# Designing an antibody Fv against a VapC family toxin

The target was a type II toxin-antitoxin system VapC family toxin from Spirosomataceae.

Target sequence: MILDTNVYLKFCFEPSEKLEQLISQNALFAPSLLRFEVVNILRKYHFFKNVSLELVQAYEKNVFELIEAFVPDDELFTTAKELSFHLNHPIYDCLFLALALETSDIFATYDQKLSVKAASLNIATIDLNDL

Starting Fv, numbered sequentially along its heavy (H:) and light (L:) chains: VH: QVQLVQSGAEVKKPGASVKVSCKASGYTFTSYKISWVRQAPGQGLEWMGVIWKFGKTTYAQKLQGRVTMTTDTSTSTAYMELRSLRSDDTAVYYCARLTQFGLDVWGQGTTVTVSS VL: DIQMTQSPSSLSASVGDRVTITCRASEDINKVLSWYQQKPGKAPKLLIYAASSLQTGVPSRFSGSGSGTDFTLTISSLQPEDFATYYCQQQLYGTTFGQGTKLEIK

Predicted complex (target, then binder):
Amino acid sequence: MILDTNVYLKFCFEPSEKLEQLISQNALFAPSLLRFEVVNILRKYHFFKNVSLELVQAYEKNVFELIEAFVPDDELFTTAKELSFHLNHPIYDCLFLALALETSDIFATYDQKLSVKAASLNIATIDLNDL
Amino acid sequence: QVQLVQSGAEVKKPGASVKVSCKASGYTFTSYKISWVRQAPGQGLEWMGVIWKFGKTTYAQKLQGRVTMTTDTSTSTAYMELRSLRSDDTAVYYCARLTQFGLDVWGQGTTVTVSS
Amino acid sequence: DIQMTQSPSSLSASVGDRVTITCRASEDINKVLSWYQQKPGKAPKLLIYAASSLQTGVPSRFSGSGSGTDFTLTISSLQPEDFATYYCQQQLYGTTFGQGTKLEIK
């Protein structure tokens, strides 16, 4: 299963039984970019939301431990670039869509706009707001 | 064109092991998961487990400790080994390609008979 | 684990009948449900995926509906070749099959 970055952070800050069940019952894969996005967002939580460094470090570790494998961005780049220009969408999210296509896997997100774009590419997509 | 071809029928005694092979053709083997499903005579389909692209396995809890699933990417072949066989392991064993849309391609099945 | 319960367990019907088979999940599985047909001595065949999408080569008399926990498979006009056992399957939370529904000729 392919989760976008916001799903992992939602799991850290607002865990739920449904999200925990979803994560525990699937093997999770991510682009190697995920690591940079997670750290950048956690930095914002530390400086702007008063989250301690200890908690930031714990969340980083926990997210990375959930992921079975990171796929190098270079392997996804050509497809992600094509998707980015086809959809008029930031390439960073398009790495996740490219991975879902390459692995024939379900893509899950809270972002409704991204969910609609993924479905338009015949990617099996779960809008997590509907769960 | 897309095919999964399984090894032939097997007769085993209780306590033995069986290893069933599943050779894939007509698609990129490493882009898809392989699931194993068995069916005892006159019974429904029972999911056994799945093997992922990177070798991660998830097994049905009932079979945990007795089953091993592997792949050989150089031959596009999946394997399922069931150990410590019992008479209630008598079944047809299927391999199937798992996609985001379900089990879209199935092998022909391998009959395994466990008898004393 | 997710429980998948099919109803009925068996069904007798005549050629030309409309047939409805139901599948209930113990938890919300969105639309991540597939239907399979199995004839005696043969491997199962995928009929419907994502609750309502028809697999290539499957006759249009087959249709699926539902989301969340309650799903249906409908055969609009039963044909002789449709006598088989039908299974539902979820794959959002691992993999679980329903117990099956045997469709027999009346």

All structures and binding outcomes here are computational predictions, and none came from an assay.

## The light-chain loops and CDR-H2

The first variant was L:D28N, at a CDR-L1 aspartate that only grazed target D130 and L131 (residues without a prefix belong to the target). Predicted affinity improved over the starting design, and the variant became the current lead. The asparagine hydrogen-bonded to the D130 backbone and rested against L131. The amide probably helped by supplying a hydrogen-bond donor and removing a negative charge near D130.

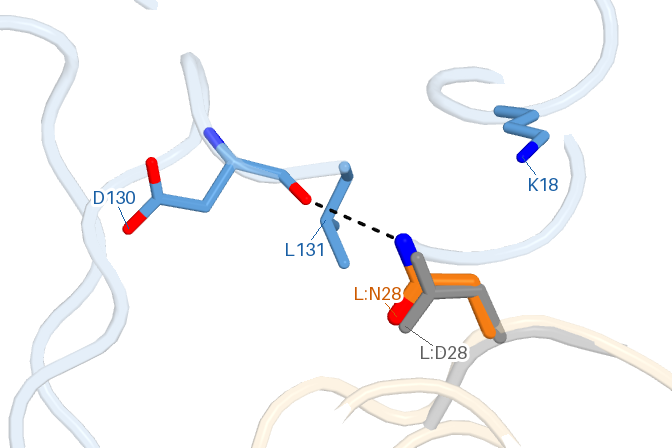
L:D28N beside K18, D130 and L131, with the old side chain in gray, the new one in orange and target residues in blue. Throughout, dashed lines are the polar contacts of just the one model drawn; the description keeps to bonds found in a majority of the models.

H:K56I+L:G94S replaced a CDR-H2 lysine that lay against A27 and formed a salt bridge with E68, along with a CDR-L3 glycine that brushed Q25. The result was a large loss in predicted binding relative to the current lead. No reliable complex emerged. Isoleucine cannot pair with E68, and serine may have restricted the loop, but their effects could not be separated.

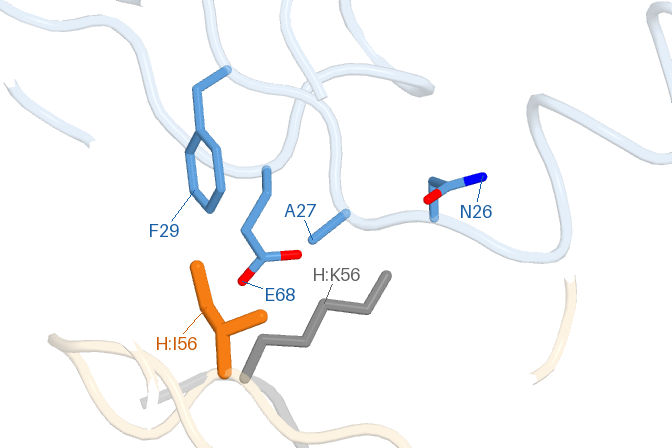
H:K56I, superimposed on the earlier pose, with N26, A27, F29 and E68.

L:N28L+L:N30P altered the CDR-L1 asparagine bonded to D130 and another that touched I126. Relative to the current lead, the pair seemed to strongly disfavor complex formation in the model. The Fv could not be placed with confidence. Leucine lacks the amide donor and proline constrains the backbone, so either could have unsettled this loop.

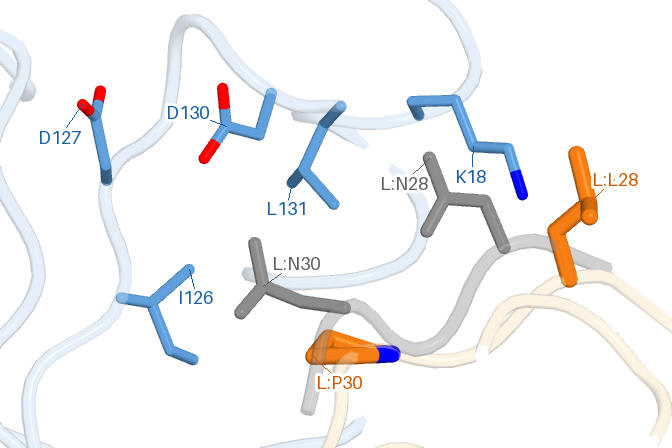
L:N28L+L:N30P near I126, D127, D130 and L131.

L:Y93V shortened a CDR-L3 side chain that covered Q21, L22 and Q25 on a target helix. Computed affinity diminished versus the current lead. The Fv adopted a different pose, with valine touching Q21 and L131. Valine was probably too small to span the helix as the ring had.

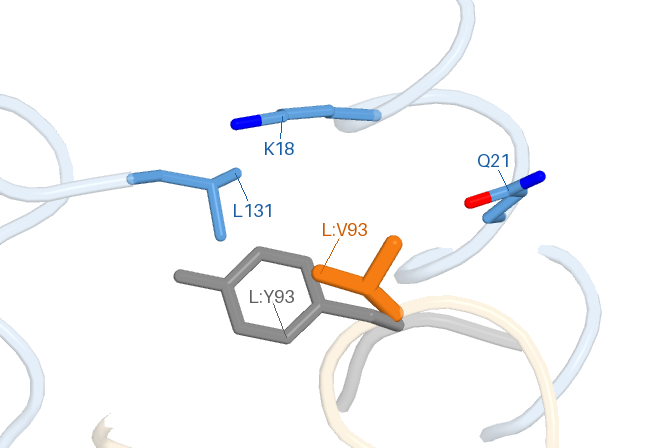
L:Y93V with K18, Q21 and L131, the earlier binder superimposed on the variant's pose.

## CDR-H3, CDR-H1 and CDR-L3

H:S31N+H:Q100Y changed a CDR-H1 serine at the fringe of E102, T103 and S104, and a central CDR-H3 glutamine. The latter made a backbone-to-backbone hydrogen bond with S104 and nestled among S104, D105, I106 and A124. Modelled binding showed a large loss against the current lead. No dependable pose was found. Tyrosine may have fitted the glutamine's site poorly, although H:S31N could also have contributed.

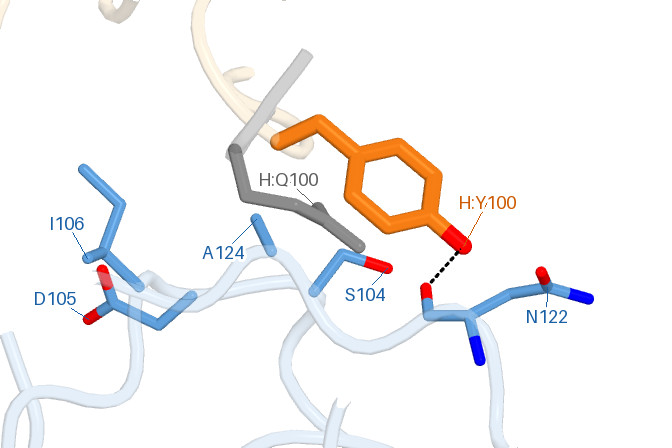
H:Q100Y among S104, D105, I106, N122 and A124.

H:Y32P+H:F101Q removed two aromatic rings, one in CDR-H1 against S104 and one in CDR-H3 against N122 and A124. The pair was predicted to disfavor complex formation relative to the current lead. Neither new residue kept a steady hold on the target. H:K56 gained a hydrogen bond to the N26 backbone, which apparently did not make up for the lost packing.

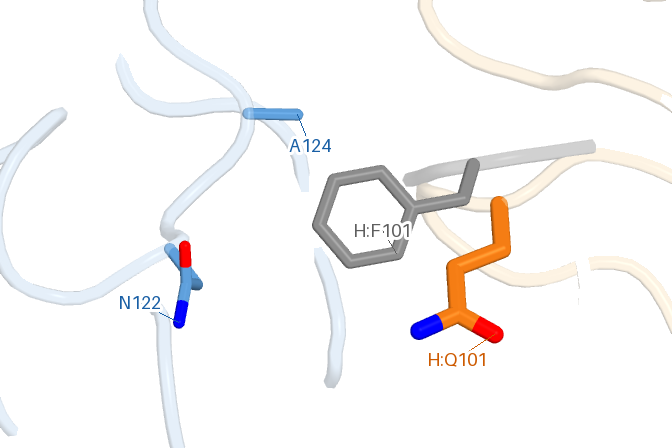
H:F101Q beside N122 and A124.

L:L92V trimmed a CDR-L3 leucine that touched L22 and L131 while its backbone hydrogen-bonded to N26. Expected affinity fell below that of the current lead. Valine kept the backbone bond but leaned on I126 instead, and L:N30 gained a bond to the D127 backbone. Leucine's longer reach probably suited this hydrophobic patch better.

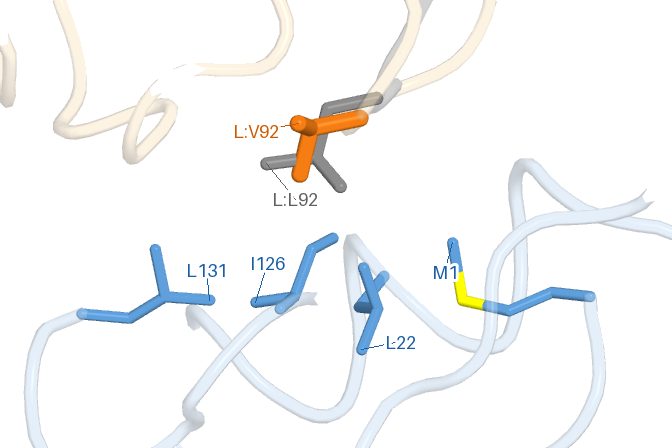
L:L92V with M1, L22, I126 and L131.

H:Q100S changed only the glutamine seated among S104, D105, I106 and A124. The outcome was a large loss in computed binding relative to the current lead. The model gave no trustworthy placement. Serine could in principle make the same backbone bond, so the glutamine side chain itself seemed important, perhaps filling the site in a way that neither serine nor tyrosine matched.

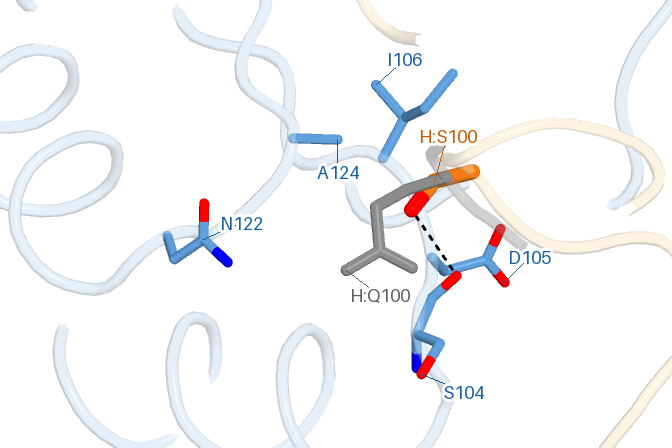
H:Q100S among S104, D105, I106, N122 and A124.

## The aromatic contacts

H:W52I+L:E27Q replaced a CDR-H2 tryptophan lying over N26, A27 and F29, and a CDR-L1 glutamate that skimmed Q21. In the model, the pair disfavored complex formation compared with the current lead. Isoleucine retained A27 and F29 but not N26, and H:F101 lost touch with N122. The glutamine hydrogen-bonded to Q21. Losing a flat ring beside F29 may have outweighed that bond.

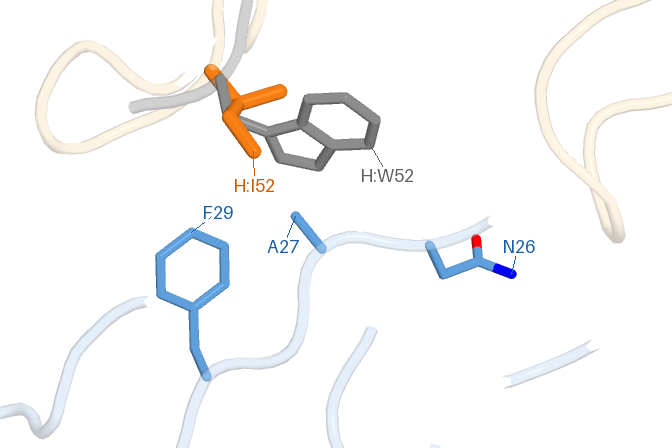
H:W52I beside N26, A27 and F29.

H:S31A+H:F101Y altered the serine bordering E102, T103 and S104 and the phenylalanine against N122 and A124. Predicted affinity dropped versus the current lead. Alanine remained as marginal as serine had been, while tyrosine traded the ring's packing for a hydrogen bond to the N122 backbone. That exchange may have been unfavorable, though neither change was tested alone.

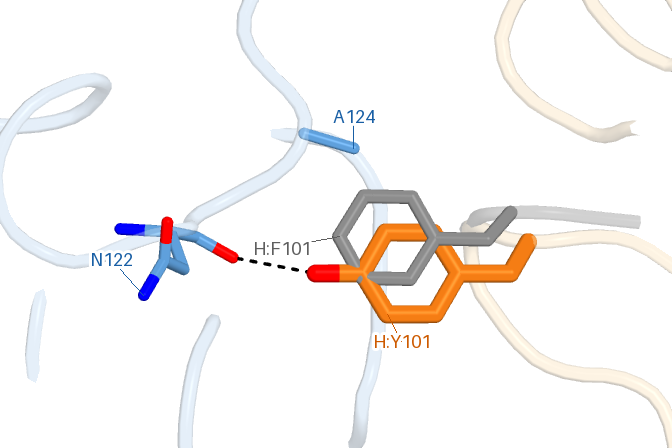
H:F101Y beside N122 and A124.

H:W52Y+L:V32F changed the tryptophan over N26, A27 and F29 and a CDR-L1 valine that reached only I126. Modelled binding showed a gain over the current lead, and both changes were carried forward. Tyrosine kept a ring against A27 and F29, while phenylalanine spread across I106, A124, T125 and I126. Broader coverage of this largely nonpolar surface was a plausible cause, but the gain belonged to the pair.

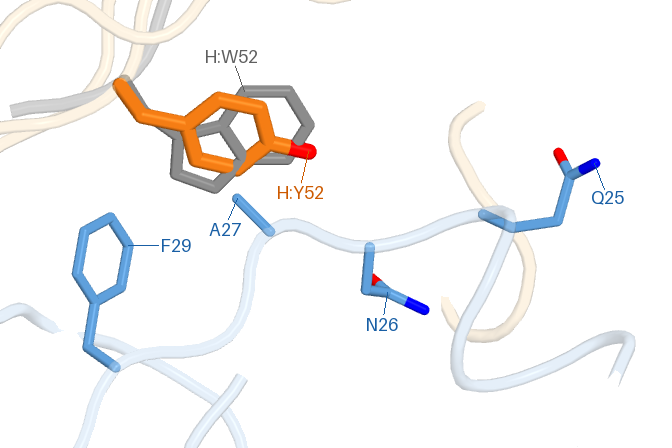
H:W52Y with Q25, N26, A27 and F29.

H:K56H+L:Y93W replaced the lysine that touched A27 and paired with E68, and the tyrosine on Q21, L22 and Q25. Relative to the current lead, the variant appeared to disfavor the computed complex. Histidine touched F29 and E68 without a salt bridge. Tryptophan exchanged Q25 for L131, which L:L92 no longer contacted. Weaker charge pairing or a larger ring crowding its neighbor could each explain the loss.

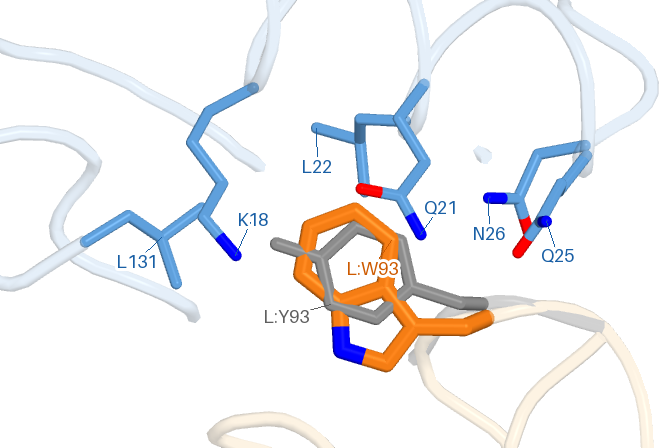
L:Y93W with Q21, L22, Q25 and L131.

## The CDR3 loops and CDR-L1

H:T99G+L:E27T removed a CDR-H3 threonine that rested on S104 and the glutamate that by then formed a salt bridge with K18. Predicted affinity rose, and this variant became the current lead. Glycine scarcely met S104, and the new threonine had no stable target contact. However, H:S31 gained a hydrogen bond to the E102 backbone and another from its own backbone to S104. Removing the H:T99 side chain may have let CDR-H1 settle closer, although that change was not isolated.

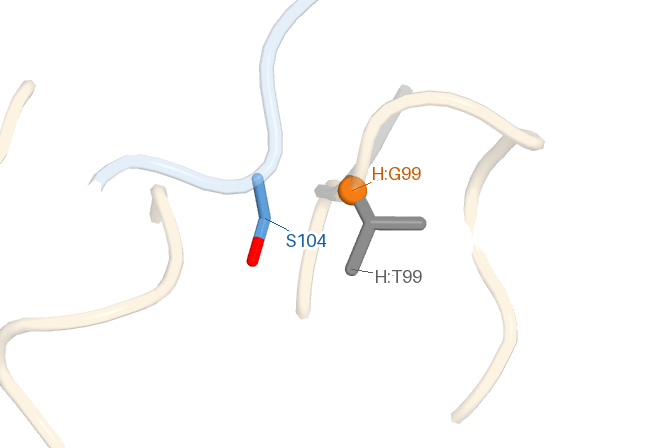
H:T99G beside S104.

L:Y93D put a carboxylate in place of the ring covering Q21, L22 and Q25. Computed binding suffered a large loss relative to the current lead. No convincing complex formed. Aspartate offered little packing surface and would probably be costly to bury near L22.

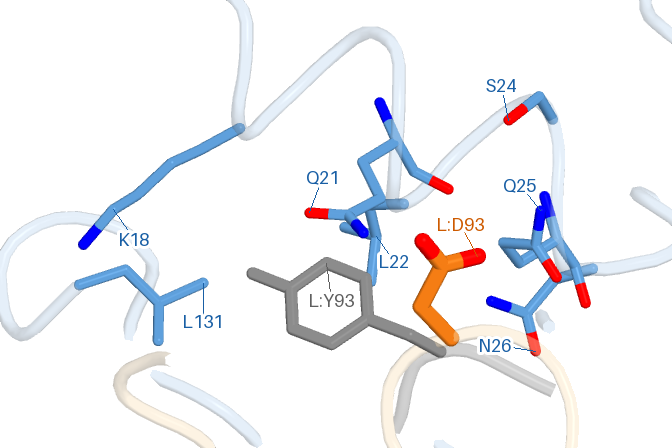
L:Y93D, superimposed on the earlier pose, with Q21, L22, Q25 and L131.

H:F101V+L:G94V changed the phenylalanine against N122 and the glycine whose backbone now hydrogen-bonded to that of Q25. The pair was predicted to make complex formation less favorable than for the current lead. L:V94 kept a backbone bond to Q25 and pressed against it, but H:V101 only grazed A124, and H:Q100 lost its backbone bond with S104. The smaller residue at H:101 may have left CDR-H3 less well supported.

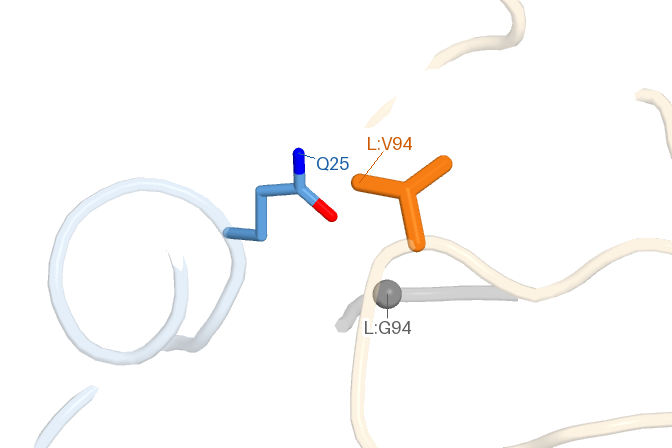
L:G94V beside Q25.

L:N30T+L:F32R replaced the asparagine on I126 and the phenylalanine on I106, A124 and I126. Expected affinity diminished sharply versus the current lead. The binding pose could not be established. A charged arginine probably suited this hydrophobic surface poorly, though the threonine may have shared responsibility.

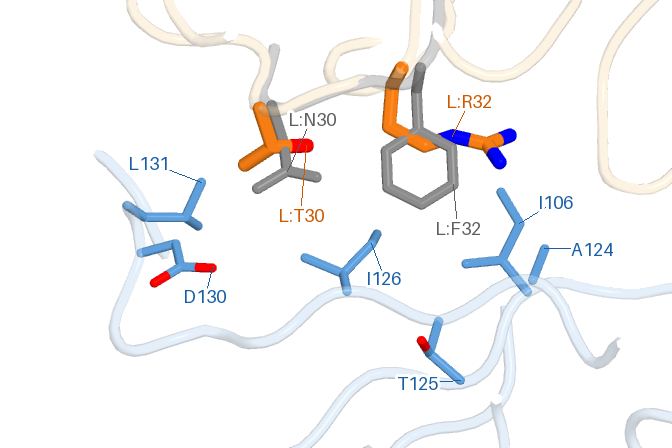
L:N30T+L:F32R with I106, A124, T125 and I126.

## The whole interface

The best design carried H:W52Y+H:T99G+L:E27T+L:D28N+L:V32F. Its predicted binding was far better than that of the starting Fv, and its interface was modelled with confidence.

Final sequence: VH: QVQLVQSGAEVKKPGASVKVSCKASGYTFTSYKISWVRQAPGQGLEWMGVIYKFGKTTYAQKLQGRVTMTTDTSTSTAYMELRSLRSDDTAVYYCARLGQFGLDVWGQGTTVTVSS VL: DIQMTQSPSSLSASVGDRVTITCRASTNINKFLSWYQQKPGKAPKLLIYAASSLQTGVPSRFSGSGSGTDFTLTISSLQPEDFATYYCQQQLYGTTFGQGTKLEIK

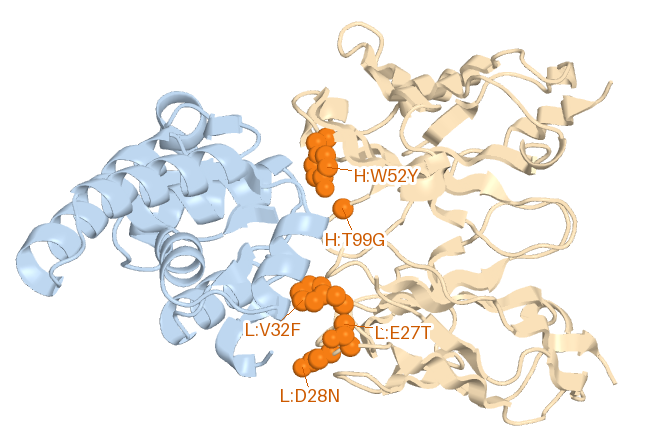
The final complex, with the target in pale blue, the binder in pale orange and side chains differing from the start as orange spheres.

On the heavy chain, the predictions favored glutamine at H:100 against S104, D105 and A124, with phenylalanine at H:101 against N122. They favored an aromatic residue at H:52, which covered F29 together with H:F54, and retention of lysine at H:56 beside E68. H:S31 bonded to E102 and S104 once H:99 was glycine. H:K33 and H:K53 formed salt bridges with D105 and E102, but were never varied.

On the light chain, the predictions favored a neutral amide at L:28 for the D130 backbone, phenylalanine at L:32 over I106, A124 and I126, leucine at L:92 against L22, and tyrosine at L:93 along Q21, L22 and Q25. The clearest things to avoid, from single changes, were shortening H:Q100 or L:L92 and placing a small or acidic residue at L:93. Paired changes also cautioned against arginine at L:32, proline at H:32 or L:30, and replacing L:G94. Overall, the models favored close-fitting side chains on the target's nonpolar patches, bordered by hydrogen bonds to its backbone.